A tyrosine on a helix of HypA, the hydrogenase maturation factor from Actinomycetes, lies at the heart of the site studied here, flanked by valines, a threonine and several polar side chains. The binder is a helical miniprotein of 68 residues.

Target: MHELSLCRSIAGIATRAAGGRRVERVQLDVGHLRQVVPETLVYCWGVVCEQTPQLAGSRLDVTSIPAVLDCRRCGAETTLTGLPIIVCSACGTNDVAVRSGEEFLVRSMDVATTEGYDRDG

Starting binder: GLPTKKEMEELERLIERVMNHPRKRKKGRRLISSFLRFYEKNKHKSSMSERDWVNLFKDLLEWDLEQQ

Structure prediction before any mutation:
Amino acid sequence: MHELSLCRSIAGIATRAAGGRRVERVQLDVGHLRQVVPETLVYCWGVVCEQTPQLAGSRLDVTSIPAVLDCRRCGAETTLTGLPIIVCSACGTNDVAVRSGEEFLVRSMDVATTEGYDRDG
Amino acid sequence: GLPTKKEMEELERLIERVMNHPRKRKKGRRLISSFLRFYEKNKHKSSMSERDWVNLFKDLLEWDLEQQ
Repeated sequence: MHELSLCRSIAGIATRAAGGRRVERVQLDVGHLRQVVPETLVYCWGVVCEQTPQLAGSRLDVTSIPAVLDCRRCGAETTLTGLPIIVCSACGTNDVAVRSGEEFLVRSMDVATTEGYDRDG
Repeated sequence: GLPTKKEMEELERLIERVMNHPRKRKKGRRLISSFLRFYEKNKHKSSMSERDWVNLFKDLLEWDLEQQ
């Protein structure tokens, strides 16, 4: 489903980016509007990593990015703290731009610093 | 929401396949046990519905069977 499918996608990104090195940590930014349950995502990561040797024992660190809207009508900034109702809190218009809150991004990874034991092969 | 009868029957069949897998049933039993602990710890404080929990469990079991 969504969290497991997302973790499988992140695992693909991480293994490709690590270039054969062992992955120790993945830093993920997830926007509030993605409607992801962070504890479920972290649980699913553990399950995926048990079956992926390059990721075994790695940590998924999730940073939730707030949803912030810029009103095109009145210029006010709205930060959504609960329900994802995309309207300006000052004037009620839906003519807004989403500045943040839609992120799904691997910001950084920690990989093993030297995997030189198999330099020949 | 609540899972349908069909969804529950599918889950039951998946559990049986994982529990009795000829080569990896120990791993499958560990996955089931791990998931049930996670569910019990989080069911009252999570925004996930009972149907969401059932569907996650099915997804995990299907993926476990696929990893051969």

All structures and outcomes below are computed, and none has been measured. Substitutions are always in the binder, and each variant is built on and compared with the working design, the best one so far.

## Variant 1

K27Y, L31T, S34L and W63D alter contacts with target Gln51, Val47 and Tyr43, and remove a tryptophan spanning target Leu4, Arg8, Val47, Val48 and Gln51. Is this a predicted gain-of-binding variant?

No, it loses binding, and no reliable pose emerges. Aspartate is probably a poor cover for that largely nonpolar patch, though any of the four may contribute.

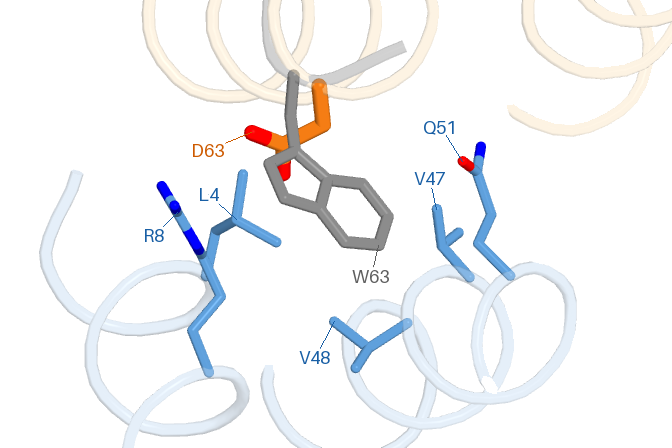
W63D laid onto the earlier pose near target Leu4, Arg8, Val47, Val48 and Gln51, with the old side chain gray, the new orange and target residues blue. In every panel, a dashed line is a polar contact in that particular model; the text goes by what most predictions agree on, which may be fewer bonds.

## Variant 2

K27M, F38Y, N55D and E66V replace residues that respectively touch target Gln51, rest on Glu39, Thr40 and Tyr43, graze Met1, and pair with Arg8. Do they make the modelled association less stable?

Yes, much less, and its geometry becomes uncertain. Valine cannot form the salt bridge, which may explain part of the loss.

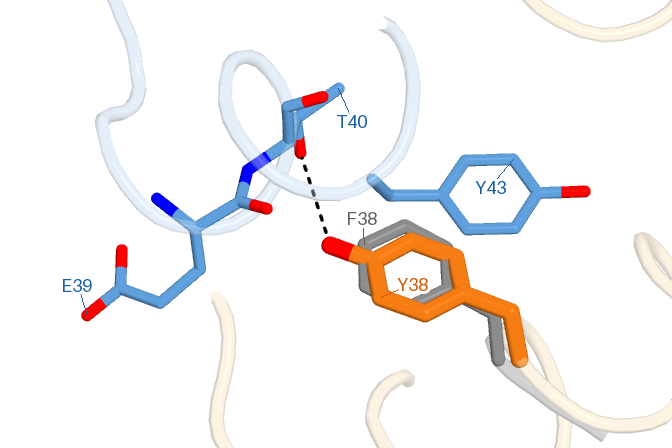
F38Y beside target Glu39, Thr40 and Tyr43.

## Variant 3

F35M and F38W change two helix 2 rings that meet target Tyr43, the first through a backbone hydrogen bond. S47I changes a loop serine skimming target Val37. Is the predicted effect on affinity positive, negative or null?

Negative, with no dependable placement. Tryptophan may fit poorly in the space that binder Phe38 fills.

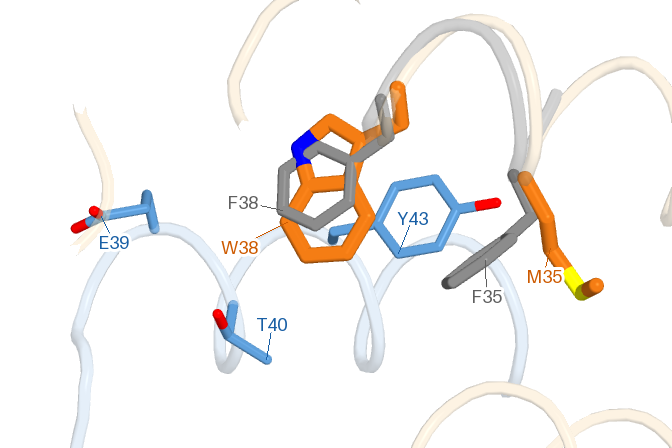
F38W and F35M near target Glu39, Thr40 and Tyr43.

## Variant 4

F38Y returns with N55E, near target Met1, and with D64E and Q67A, which replace two partners of target Gln51. Is the binder predicted to become less sticky?

Yes, far less, and the model cannot settle on a pose. Both F38Y variants lose, hinting that the added hydroxyl is unwelcome, but neither isolates it.

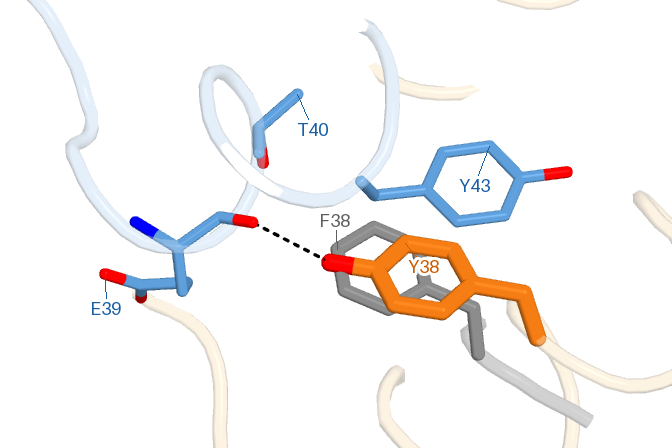
F38Y with target Glu39, Thr40 and Tyr43.

## Variant 5

F35Y and F38M alter the pair at target Tyr43, L56M a contact with target Thr40, and D64E a hydrogen bond to target Gln51. Should we expect a gain of binding?

No, a large loss is predicted, with the interface unresolved. Flexible methionine may not reproduce the flat packing surface of binder Phe38.

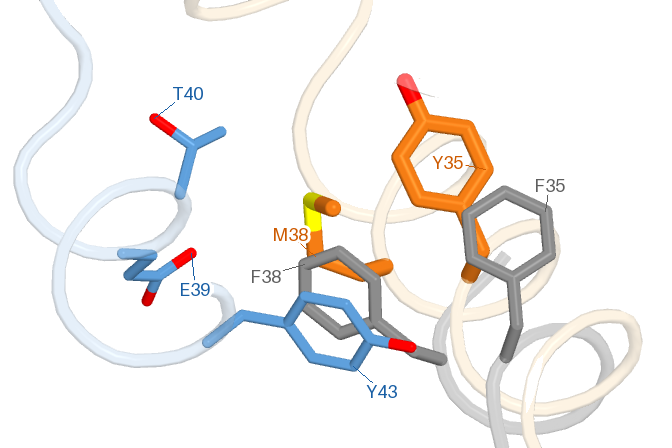
F38M and F35Y near target Glu39, Thr40 and Tyr43.

## Variant 6

K27N and L31V shorten side chains resting on target Gln51 and Val47. In the loop, S46A changes a serine grazing target Val37 and Glu39, and M48L a methionine lying on target Val37 and Thr40. Is the computed association less stable?

Yes, by a wide margin, and no pose is trustworthy. Shorter side chains may simply fail to reach their partners.

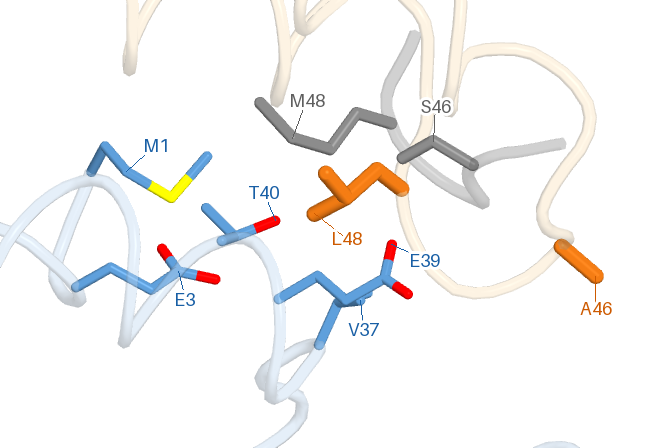
M48L and S46A near target Met1, Glu3, Val37, Glu39 and Thr40.

## Variant 7

M48V and L56S shrink two contacts with target Thr40. W63F trims the ring over target Val47 and Val48, and E66W replaces the partner of target Arg8. Which way does predicted affinity move?

Sharply down, leaving the binder's position in doubt. Losing nonpolar packing and a salt bridge together could explain this, but no single substitution can be blamed.

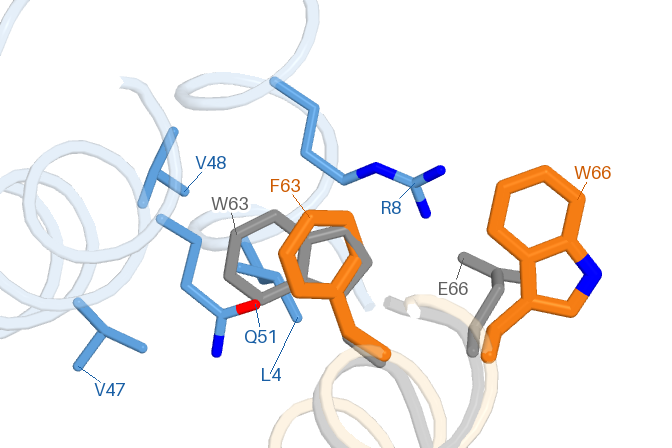
W63F and E66W laid onto the earlier pose near target Leu4, Arg8, Val47, Val48 and Gln51.

## Variant 8

M48Q alone changes the loop methionine that covers target Val37 and Thr40. Does the modelled binder become less sticky?

Yes, much less, with no convincing pose. Glutamine is similar in length but ends in a polar amide, so this spot probably needs methionine's nonpolar character.

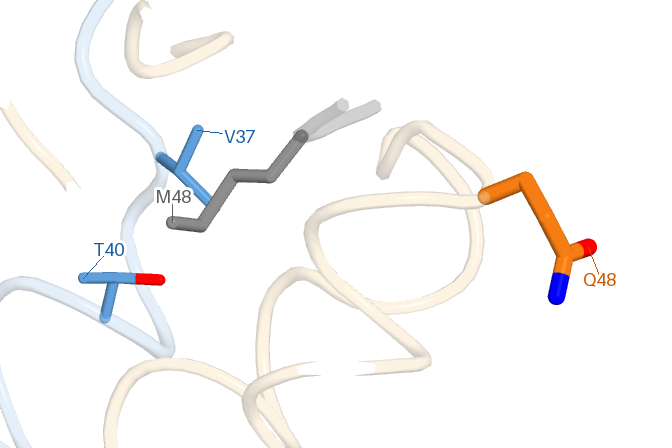
M48Q laid onto the earlier pose beside target Val37 and Thr40.

## Variant 9

L31M, F38L, W63Y and E66D make conservative swaps at contacts with target Val47, Tyr43, Val48 and Arg8, respectively. Does the prediction show a gain of binding?

No, it shows a heavy loss and an uncertain interface. Keeping the chemical class may not suffice when shape and reach change at several contacts.

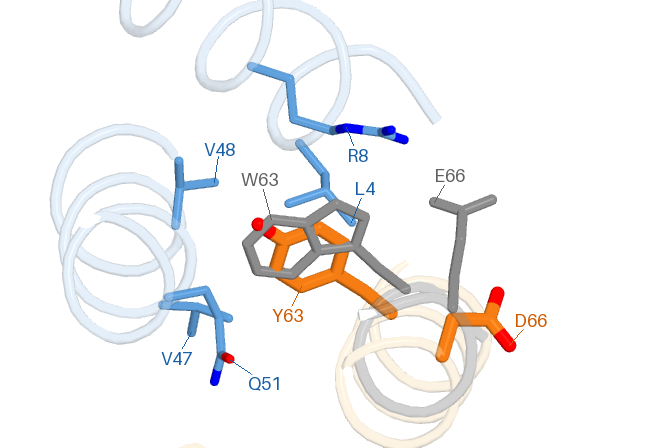
W63Y and E66D near target Leu4, Arg8, Val47, Val48 and Gln51.

## Variant 10

D59E lengthens a helix 3 acid that hydrogen-bonds to the backbone of target Met1. Does it destabilize the predicted association?

No, association becomes more stable, and this becomes the working design. Binder Glu59 only brushes target Met1 and Leu4 here, so the contacts do not explain the gain.

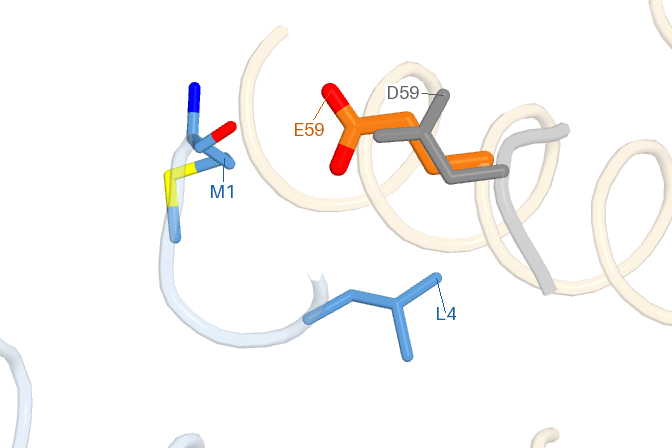
D59E beside target Met1 and Leu4.

## Variant 11

K27Y and D64I replace residues touching target Gln51, the aspartate now only faintly. W63F changes the ring spanning target Leu4, Arg8, Val47, Val48 and Gln51, while L36M has no steady contact to alter. Is the computed effect on affinity positive, negative or null?

Positive, and all four are carried forward. Binder Tyr27 lies against target Glu50 and hydrogen-bonds to it, Phe63 keeps the tryptophan's partners except Leu4, and Ile64 rests on target Gln51. Binder Phe35 and Leu60 also gain packing against target Tyr43. The broader fit may explain the gain. K27Y and W63F each appeared in a losing variant, so their companions evidently matter.

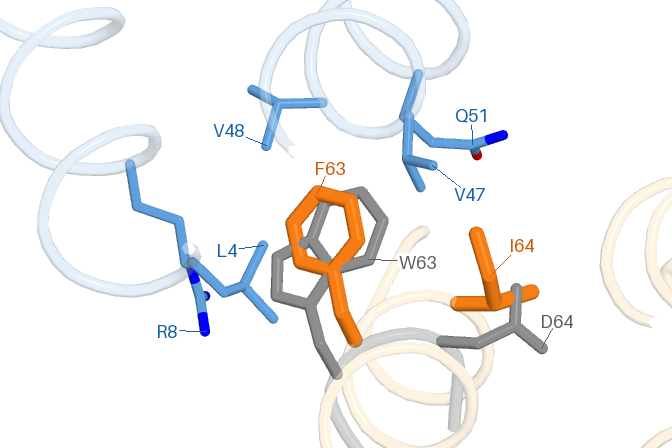
W63F and D64I near target Leu4, Arg8, Val47, Val48 and Gln51.

## Variant 12

Y27A removes the ring bonded to target Glu50, K43R changes a loop residue with no lasting contact, and S47P replaces the serine skimming target Val37. Is the binder expected to be less sticky?

Yes, far less. Binder Pro47 settles against target Val37, but Ala27 merely grazes target Gln51, and binder Leu56 loses its contact with target Met1. Giving up the Glu50 interaction is the likeliest cause.

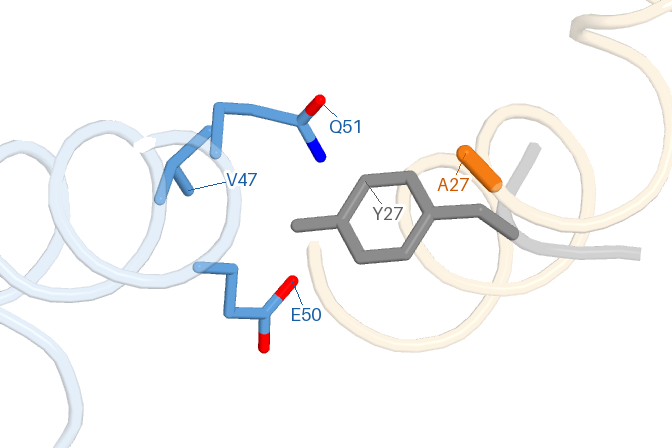
Y27A near target Val47, Glu50 and Gln51.

## Variant 13

K6A and E16R change helix 1 residues that make no steady target contact, while Y27A again removes the partner of target Glu50. Is a gain of binding predicted?

No, binding falls steeply and the pose is unreliable. Two large losses sharing Y27A strengthen the case for tyrosine, without proving it.

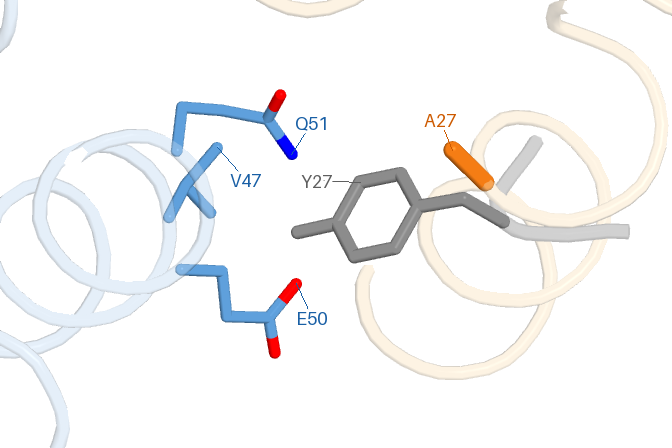
Y27A with target Val47, Glu50 and Gln51.

## Variant 14

R30H changes a residue with no regular partner. F38L and F63H replace the phenyl rings on target Tyr43 and on target Val47 and Val48. Does the modelled complex become less stable?

Yes, greatly, and its arrangement is unclear. Leucine lacks a flat ring and histidine is more polar, so both patches may be covered less well.

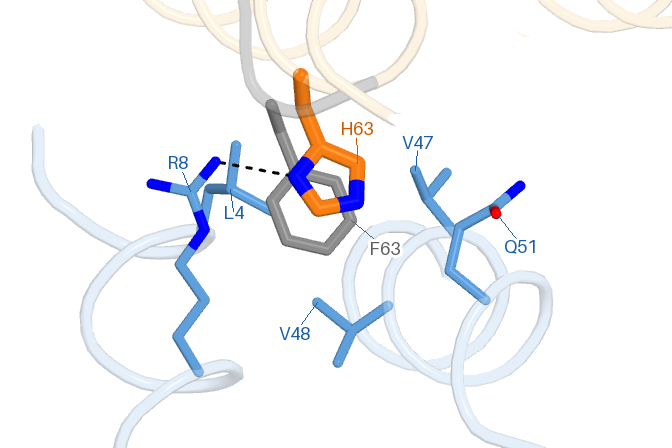
F63H near target Leu4, Arg8, Val47, Val48 and Gln51.

## Variant 15

K6A alone removes a helix 1 lysine that has no steady contact with the target. What is its predicted effect on affinity?

Essentially null, and the working design stays. The alanine finds no partner either, which suggests that the loss in variant 13 comes from Y27A, E16R or both.

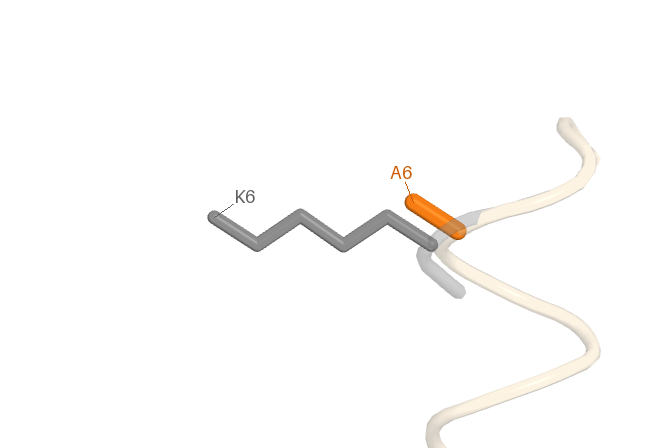
K6A, with no target residue close enough to draw.

## Variant 16

S33R and K41A change helix 2 residues without steady contacts, and S47P replaces the serine at the edge of target Val37. Does the binder become less sticky in the model?

No, it becomes stickier, and all three are kept. Binder Pro47 packs against target Val37 and may stiffen the loop that carries binder Met48. Binder Leu56 and Glu59 lose the contacts they had formed with target Met1, so the contacts explain the gain only partly.

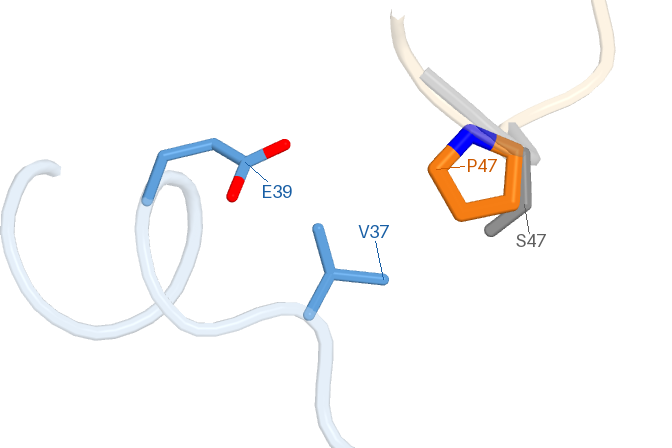
S47P beside target Val37 and Glu39.

## Variant 17

K5R, K26R, K43R and W53F all change residues with no consistent target contact. Should this be considered a predicted gain-of-binding variant?

Yes, it gains binding and becomes the working design. None of the new side chains holds a steady contact, so any explanation, such as a better supported fold, is speculative. With K43R and S47P now both in improved designs, Y27A looks more responsible for the loss in variant 12.

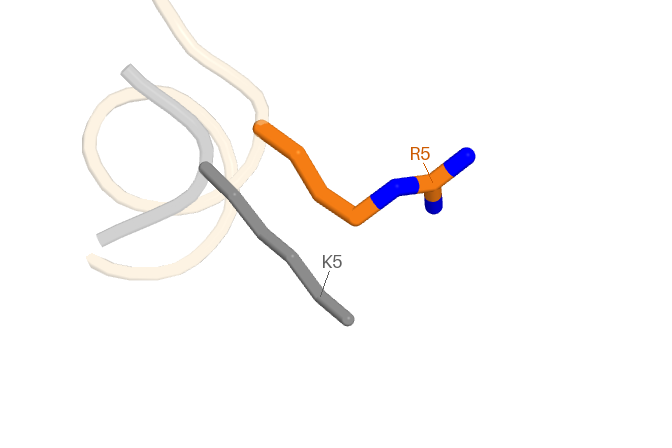
K5R, with no target residue near enough to show.

## Variant 18

F38L replaces the ring on target Glu39, Thr40 and Tyr43. D52S and L56F change residues resting on target Met1, the leucine also on Thr40, and Q67R alters a contact with target Gln51. Is the predicted association less stable?

Yes, far less, and no pose is credible. Phenylalanine at binder position 56 may crowd the interface, although F38L also accompanies two earlier losses.

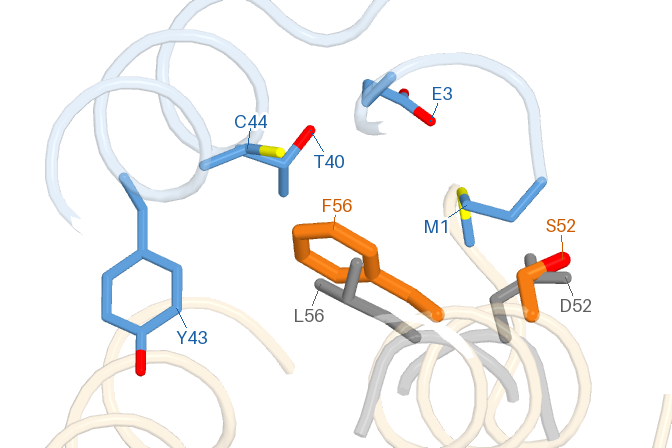
L56F and D52S near target Met1, Glu3, Thr40, Tyr43 and Cys44.

## Variant 19

F35M replaces a ring lying on target Tyr43, F63W enlarges the one over target Val47 and Val48, and I64M changes a contact with target Gln51. Is the computed effect on affinity positive, negative or null?

Negative, so the working design stays. Binder Met35 keeps the backbone hydrogen bond to target Tyr43 but not the packing, Met64 has no steady partner, and Trp63 adds none. Binder Met48 also leaves target Val37, and the salt bridge to target Arg8 disappears. These lost contacts plausibly account for the decline.

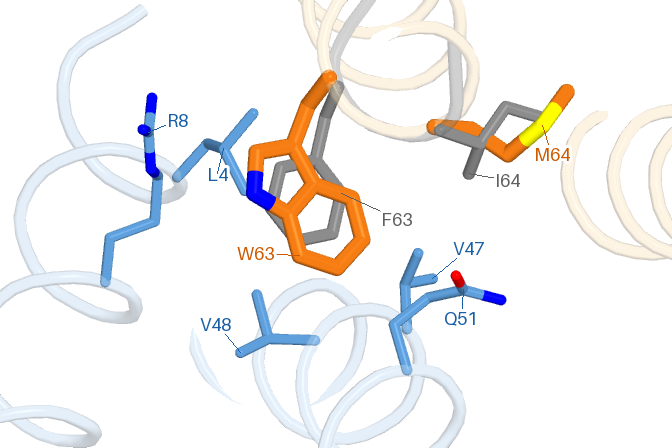
F63W and I64M near target Leu4, Arg8, Val47, Val48 and Gln51.

## What the target wants

The best design is variant 17, which has a confidently modelled interface and is predicted to bind far better than the start.

Final binder: GLPTRKEMEELERLIERVMNHPRKRRYGRRLIRSFMRFYEANRHKSPMSERDFVNLFKELLEFILEQQ

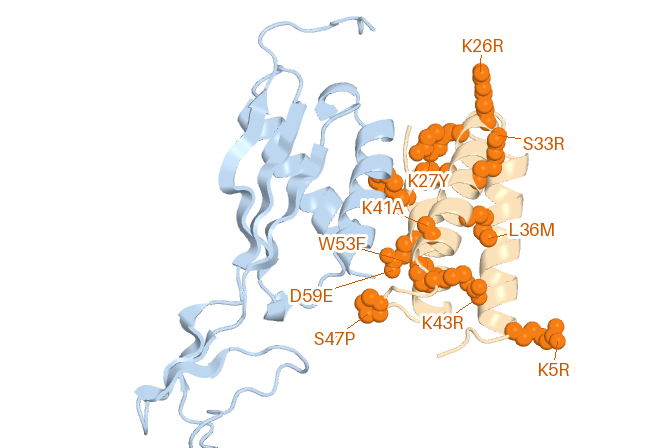
The final complex, with the target pale blue, the binder pale orange and side chains that differ from the start as orange spheres.

Around target Tyr43, the predictions favor phenylalanine at binder positions 35 and 38, a hydrogen-bonding Ser34, and Leu60, which also reaches target Leu4 and Val47. They favor nonpolar cover of target Val47 and Val48 by binder Leu31 and Phe63, and of target Val37 and Thr40 by binder Pro47, Met48 and Leu56.

At the polar edges, the favored design pairs binder Tyr27 with target Glu50, Glu66 with target Arg8, and Glu59 with the backbone of target Met1. Binder Asp52 also rests on that methionine, while Ile64 and Gln67 lie against target Gln51.

The predictions argue against replacing binder Met48 or Phe38, cutting Tyr27 to alanine, putting a polar side chain at position 63, or disturbing the Glu66 salt bridge. Only M48Q and D59E isolate an effect at the interface, so the other preferences remain inferences from combined substitutions.